The target is a DUF4258 domain-containing protein from Gemmata obscuriglobus.

Its site includes an acidic loop around H10 to D15, a helix bearing E39 and W43, a largely nonpolar loop from Q46 to D51, and nearby V67 and I81. The binder is a 94-residue minibinder. Every structure here is computed, and so is every gain, loss or tie; nothing is measured.

Target sequence: MTTFKVHEQHEDRDDAMVLEAETPRHAADEYARRFIRRELERWGPQVICPDYVILVRRPGGRPTRFVAYPTPGGDVAVRTIPD

Starting binder: SEARRRELIRQIREVLELMVEDPQEPGAPIPVERAGEGGYLVRVPKGLENDEIVELTPRTLAAYPLSKLRTLAEYLQYLYEKQRRRAAKRAARR

Modelled complex:
């Protein structure tokens, strides 16, 4: 288990959430399930449907970037964005 | 009803105008620009692809079903309020 700081791309880094997870992907998954899935559920099908980009950092490390997207059945998934 | 449709479209246009006039740092997450003929261009972020441009004109708004107008009005208000909260928090931190 590692402590990560996680935030959406357009949020301030200083407002990052602290999450414990085994990997950066697991941290991004947890963030998306807790915060992004609820937004997608609330706003459903709509004219404006942004992708959500998540930044995950280890202490003192460079960010790993993920995109969150809706899946069939109302769930959410994340995928790594290459550098 | 037609009256409800007109009211929702009015609300949508009012919020779009606010978003155009009051973009917040670090840049609006969903930028809005005026287009000619009373329309708006909304740049929708797509993480792995080029951003999607959604054009909201009097004609396109008139064509949406009532449920889409209601959802769009609510979502735009939510986005604007979220932008304002971010800007206020950033200003207080300075």
């Amino acid at each position: 288990m590692t402590t990560f700081k996680v935030h959406e791309q357009h949020e301030d880094r200083d407002d990052a959430m602290v999450l414990e997870a085994e990997t950066p992907r697991h941290a991004a998954d947890e963030y998306a399930r807790r915060f992004i899935r609820r937004e997608l559920e609330r706003w459903g099908p709509q004219v404006i449907c942004p992708d959500y980009v998540i930044l995950v950092r280890r202490p003192g490390g460079r960010p790993t970037r993920f995109v969150a997207y809706p899946t069939p059945g109302g769930d959410v998934a994340v995928r790594t964005i290459p550098d | 009803s037609e009256a409800r449709r007109r009211e929702l479209i009015r609300q949508i246009r009012e919020v779009l105008e606010l978003m155009v006039e009051d973009p917040q740092e670090p840049g609006a997450p969903i930028p809005v620009e005026r287009a000619g003929e009373g329309g708006y261009l909304v740049r929708v972020p797509k993480g792995l692809e080029n951003d999607e441009i959604v054009e909201l004109t009097p004609r396109t708004l008139a064509a949406y079903p009532l449920s889409k107008l209601r959802t769009l009005a609510e979502y735009l208000q939510y986005l604007y309020e979220k932008q304002r909260r971010r800007a206020a928090k950033r200003a207080a931190r300075r």

Each mutant is built from and compared with the reference, the best design so far, initially the starting binder. Residues are the binder's unless assigned to the target.

Problem 1. Is this binder improved by P29→D/T71→E/R90→Q?

Solution. It appears not; predicted binding worsens sharply. In the reference, loop residue P29 rests on target H10, while on helix 3, T71 grazes target W43 and Q46, and R90 forms a salt bridge with target D12. The mutant cannot be placed reliably. Adding two acids and removing a base plausibly clashes with this acidic site.

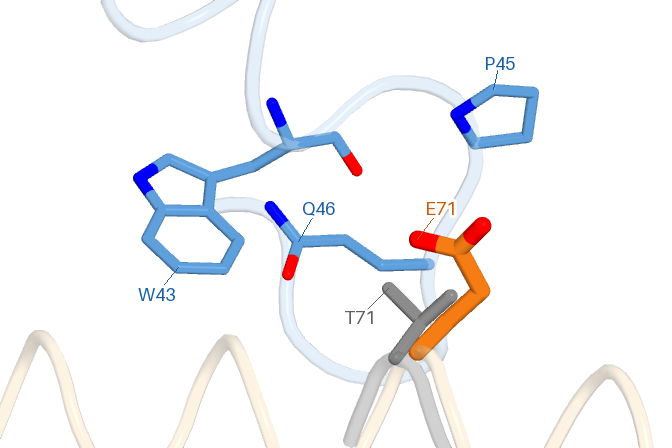
T71→E laid onto the reference pose near target W43, P45 and Q46, with the old side chain gray, the new orange and target residues blue. These views use one predicted model apiece and draw its polar contacts as dashes; only those that persist from model to model count as bonds in the text.

Problem 2. Predict the consequence of L48→S/Y64→F/L72→Q for target engagement.

Solution. Probably much weaker engagement. Loop residue L48 lies against target V67, R79 and I81, loop residue Y64 against target V47, and helical L72 against target I48. No dependable pose emerges. Turning two leucines polar may cost nonpolar contact, but the edits cannot be judged separately.

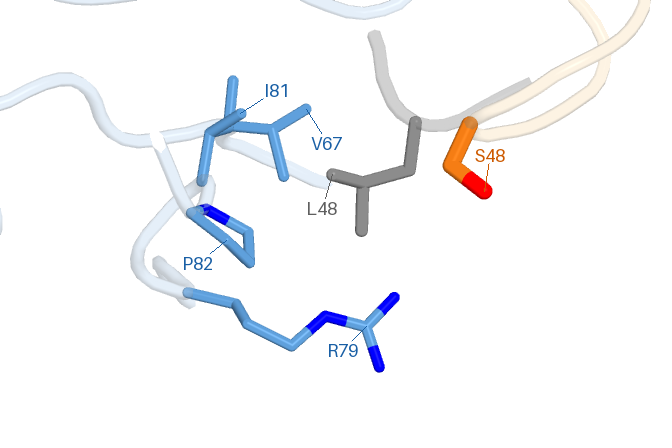
L48→S laid onto the reference pose near target V67, R79, I81 and P82.

Problem 3. Does Y78→V reduce binding to the target?

Solution. Yes, it is predicted to. From helix 3, tyrosine hydrogen-bonds to target E39 and packs against both it and target W43. Valine only brushes that tryptophan, apparently too short for either job.

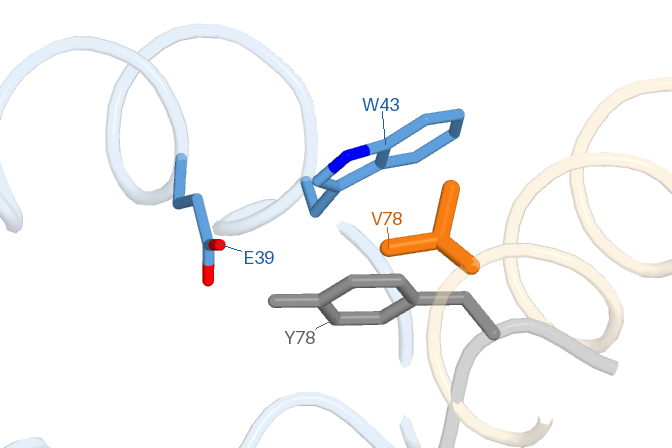
Y78→V with target E39 and W43.

Problem 4. Is this binder improved by Y64→Q?

Solution. It appears not; modelled binding falls steeply. Glutamine barely reaches target V47, where tyrosine packed. V44 also loses target C49, although R86 gains a salt bridge to target E11. These small shifts hardly explain so large a drop.

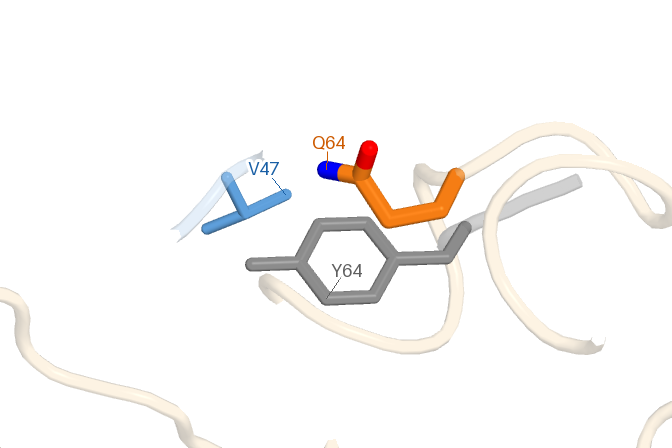
Y64→Q with target V47.

Problem 5. Predict the consequence of L41→R/E52→R/K89→R for target engagement.

Solution. Probably stronger engagement, and this mutant becomes the reference. On helix 3, K89 paired with target D15; arginine reaches target E11 as well. In the strands, position 41 still has no steady contact, and R52 now skims target V47. K46 trades a backbone hydrogen bond to target C49 for a salt bridge to target D51, and Y64 loosens from target V47. Added positive charge likely suits the acidic surface, though no single edit can be credited.

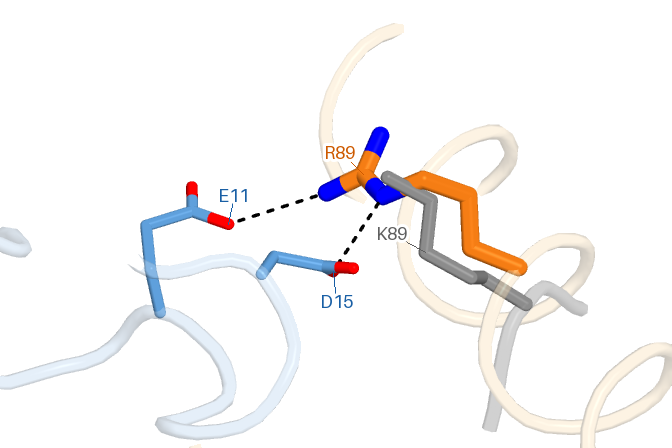
K89→R with target E11 and D15.

Problem 6. Does R52→A/R89→K/R90→L reduce binding to the target?

Solution. Yes, the prediction is weaker binding. Alanine loses the light touch on target V47, lysine keeps target D15 but drops E11, and leucine cannot pair with target D12. E74 also loses its salt bridge to target R42. Lost charge pairing is a reasonable explanation.

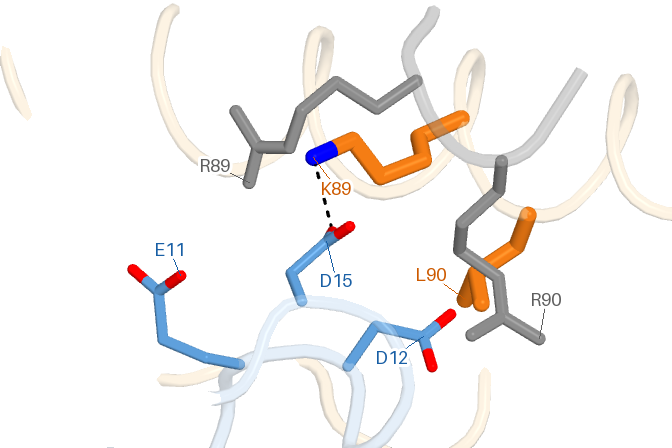
R89→K and R90→L with target E11, D12 and D15.

Problem 7. Is this binder improved by A28→S?

Solution. It appears not; predicted binding hardly changes, and the reference stays. This loop alanine barely meets target H10 and serine makes no steady contact, so little seems to be at stake.

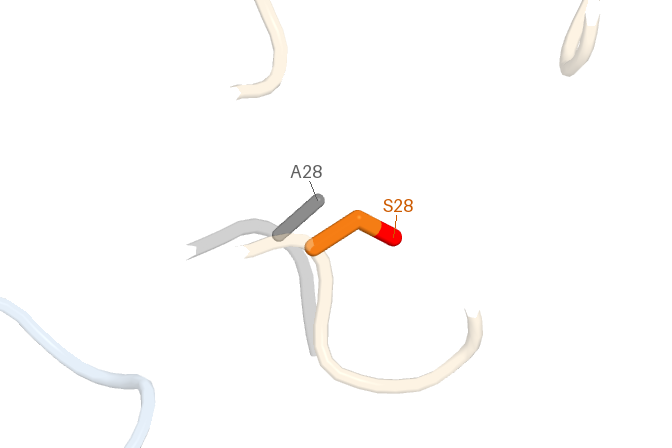
A28→S, with no target residue close enough to draw.

Problem 8. Predict the consequence of Y64→A for target engagement.

Solution. Probably no change in engagement, so the edit is not kept. Y64 now only grazes target V47; alanine gives that up, while R52 gains a hydrogen bond to the same residue's backbone. The ring seems dispensable here. Glutamine was tried in a different reference, so the two results are not directly comparable.

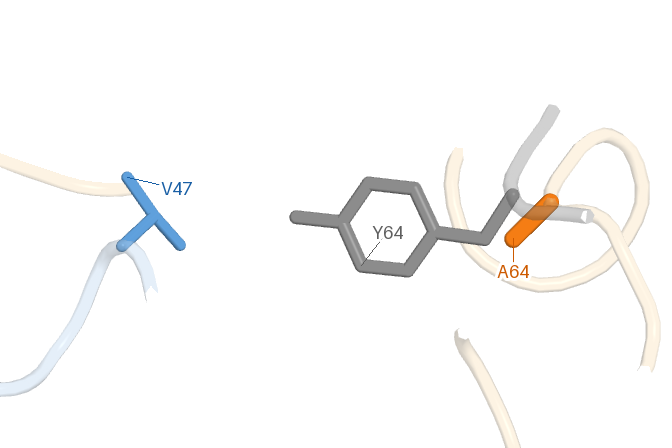
Y64→A with target V47.

Problem 9. Does I30→L/P45→K/R89→Q reduce binding to the target?

Solution. Yes, it lowers computed binding. Loop position 30 shifts from target P50 to I48. Loop position 45 keeps its backbone hydrogen bond to target D51 but stops packing on target H10 and P50. Glutamine at 89 loses the salt bridges to target E11 and D15. Any of these could contribute.

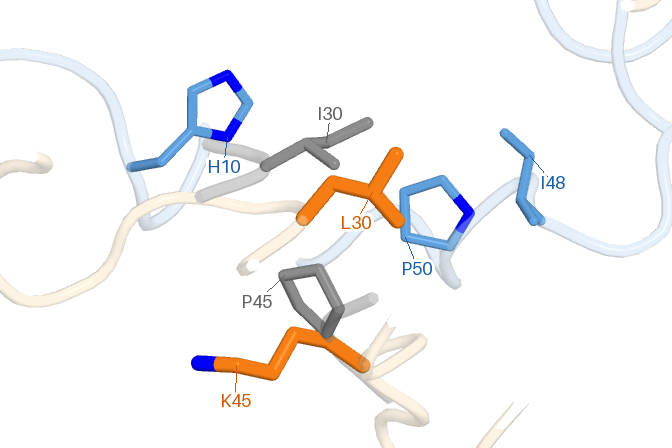
P45→K and I30→L with target H10, I48 and P50.

Problem 10. Is this binder improved by Y75→H/L79→W/R90→N?

Solution. It appears not; binding is expected to be far worse. All three lie on helix 3. Histidine keeps tyrosine's contacts with target W43, I48 and C49 but loses Q46, and asparagine forfeits the salt bridge to target D12. Tryptophan replaces a slight touch on target I48 with packing on target H10, P50 and Y52, yet V42 and V54 lose target I48. The bulky ring may displace the existing fit.

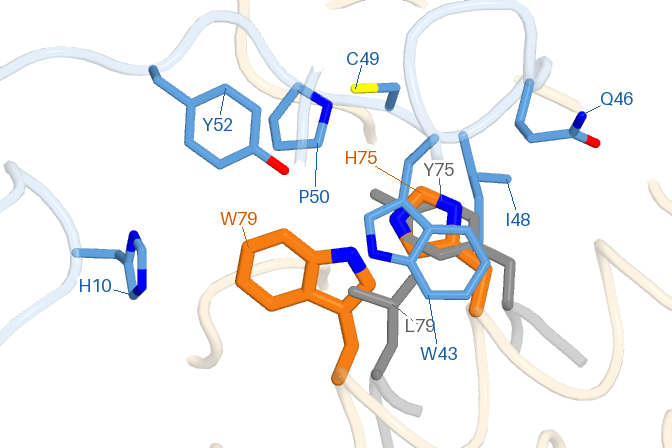
Y75→H and L79→W with target H10, W43, Q46, I48, C49, P50 and Y52.

Problem 11. Predict the consequence of Y75→V for target engagement.

Solution. Probably much weaker engagement. Tyrosine spans target W43, Q46, I48 and C49, and with valine the binder has no credible placement. This lone edit suggests that the large ring anchors the interface.

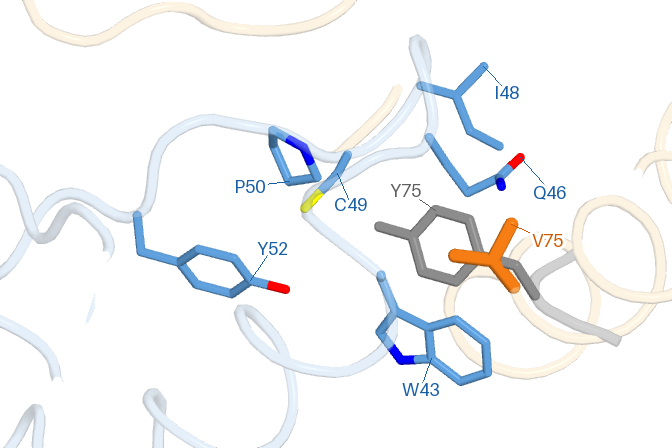
Y75→V with target W43, Q46, I48, C49, P50 and Y52.

Problem 12. Does L72→I reduce binding to the target?

Solution. Yes, a reduction is predicted. Leucine packs on target I48, whereas isoleucine only skims it and target Q46. V42 loses target I48 too, and Y75 loses target Q46. The side chains are isomers, so branching nearer the backbone presumably spoils the fit.

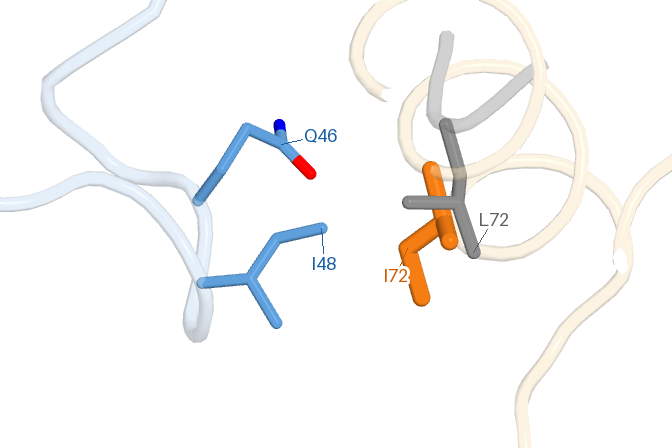
L72→I with target Q46 and I48.

Problem 13. Is this binder improved by G47→A?

Solution. It appears so; predicted binding strengthens, and this mutant becomes the reference. The loop keeps its backbone hydrogen bond to target D51, and the new methyl group packs against target D51 and V67, probably filling a small gap. R86 also gains a salt bridge to target D12.

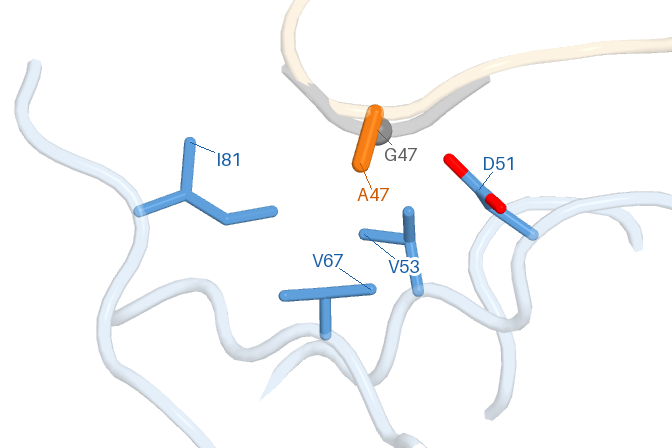
G47→A with target D51, V53, V67 and I81.

Problem 14. Predict the consequence of P45→S for target engagement.

Solution. Probably far weaker engagement. Proline packs on target H10 and P50 while its backbone bonds to target D51; with serine, no trustworthy complex results. The ring may supply both nonpolar contact and loop rigidity, which would also fit the earlier lysine mutant.

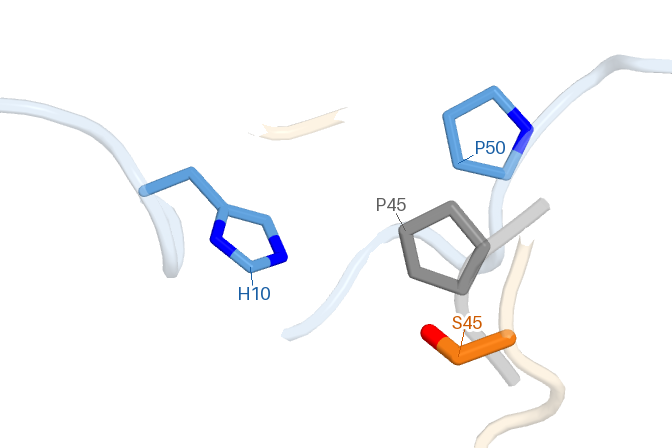
P45→S with target H10 and P50.

Problem 15. Does L72→V/Y78→F/K82→N reduce binding to the target?

Solution. Yes, severely in the prediction, which yields no reliable pose. Valine shortens the side chain facing target I48. Phenylalanine lacks the hydroxyl that bonds to target E39, and asparagine lacks the charge with which helical K82 pairs with that same glutamate. The losses may compound.

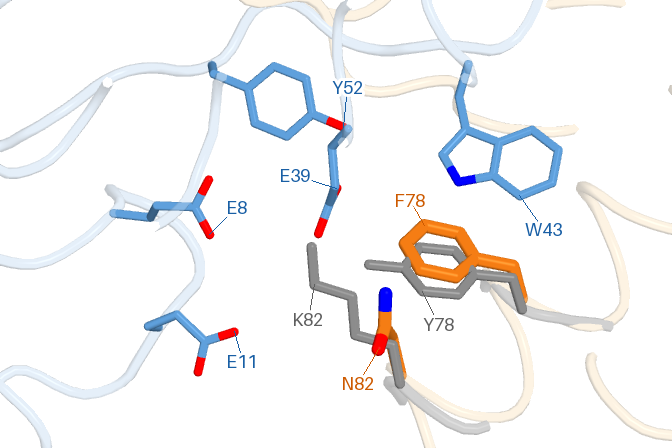
Y78→F and K82→N laid onto the reference pose near target E8, E11, E39, W43 and Y52.

Problem 16. Is this binder improved by L48→Q?

Solution. It appears not; modelled binding stays about level, and leucine is retained. Glutamine preserves packing on target I81 and adds a hydrogen bond to target R79, while R86 loses its salt bridge to target D12. This position apparently tolerates a polar side chain with enough reach.

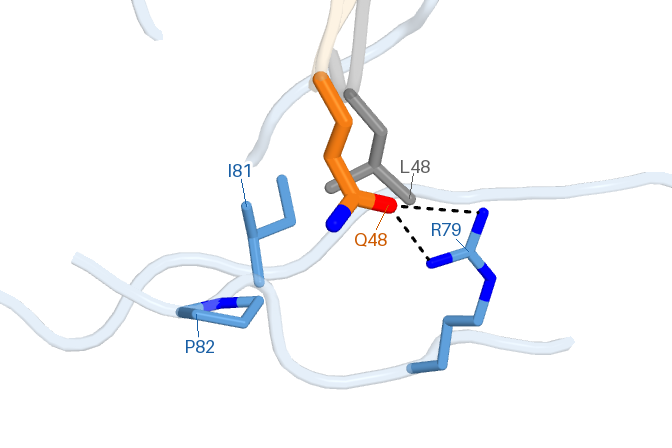
L48→Q with target R79, I81 and P82.

Problem 17. Predict the consequence of I30→F/P45→H/Y75→R for target engagement.

Solution. Probably much weaker engagement. Phenylalanine keeps target P50 and adds I48, but histidine loses proline's packing on target H10 and P50. Arginine retains target W43, pairs with target E39 and hydrogen-bonds to target Y52 and the I48 backbone, yet stops packing on target Q46, I48 and C49. The new polar bonds seem not to repay the lost packing.

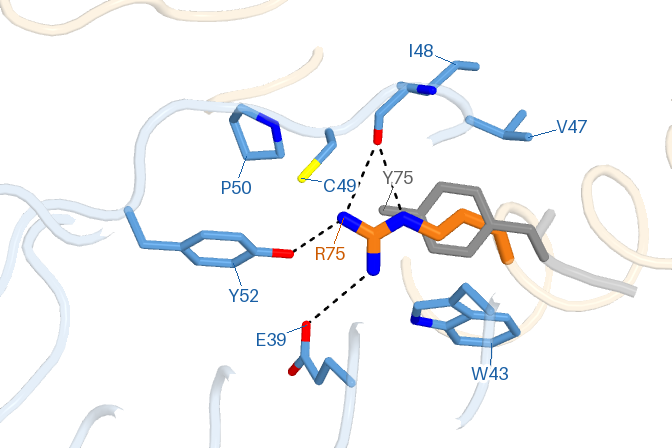
Y75→R with target E39, W43, V47, I48, C49, P50 and Y52.

Problem 18. Does Y78→D reduce binding to the target?

Solution. Yes, it is expected to. Aspartate still contacts target W43 but replaces the hydrogen bond to target E39 with a nearby, probably repulsive, negative charge. R86 also lets go of target H10 and D12. Like valine, aspartate lacks tyrosine's reach and hydroxyl.

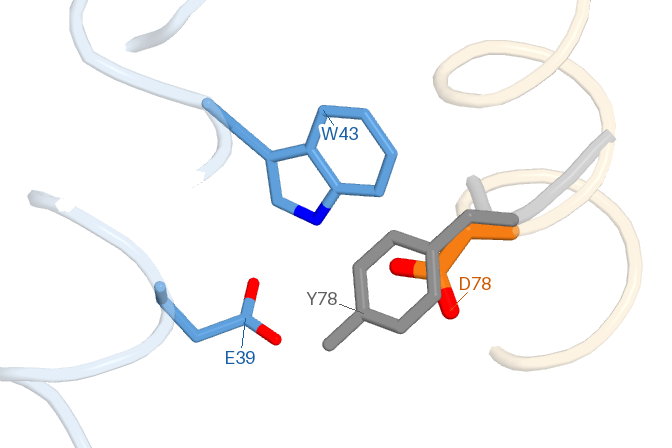
Y78→D with target E39 and W43.

The best design overall carries L41→R/G47→A/E52→R/K89→R. It is predicted to bind far better than the starting binder, with a confidently modelled interface.

Final binder: SEARRRELIRQIREVLELMVEDPQEPGAPIPVERAGEGGYRVRVPKALENDRIVELTPRTLAAYPLSKLRTLAEYLQYLYEKQRRRAARRAARR

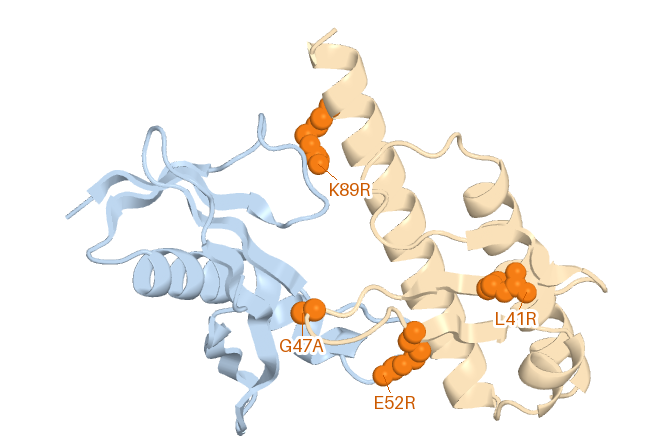
The final complex, with the target pale blue, the binder pale orange and side chains that differ from the start as orange spheres.

The predictions favor close nonpolar packing around the target's Q46 to P50 loop and W43, with tyrosine at binder position 75 and leucine at 72. They favor proline at 45 against target H10 and P50, alanine at 47 against target D51 and V67, and tyrosine at 78 to reach both target E39 and W43. Positive side chains appear to suit the surrounding acids: K46 for target D51, K82 for target E39, and arginines at 86, 89, 90 and 93 for target E11, D12, D14 and D15, though this evidence comes from contacts and combined edits. Positions 28, 48 and 64 each tolerate a substitution, but glutamine at 64 fares badly in the starting binder. The predictions argue against shrinking either anchoring tyrosine, replacing P45, branching near the backbone at 72, trading packing for polar bonds at 75, and placing acids or removing bases opposite the target's negative charges.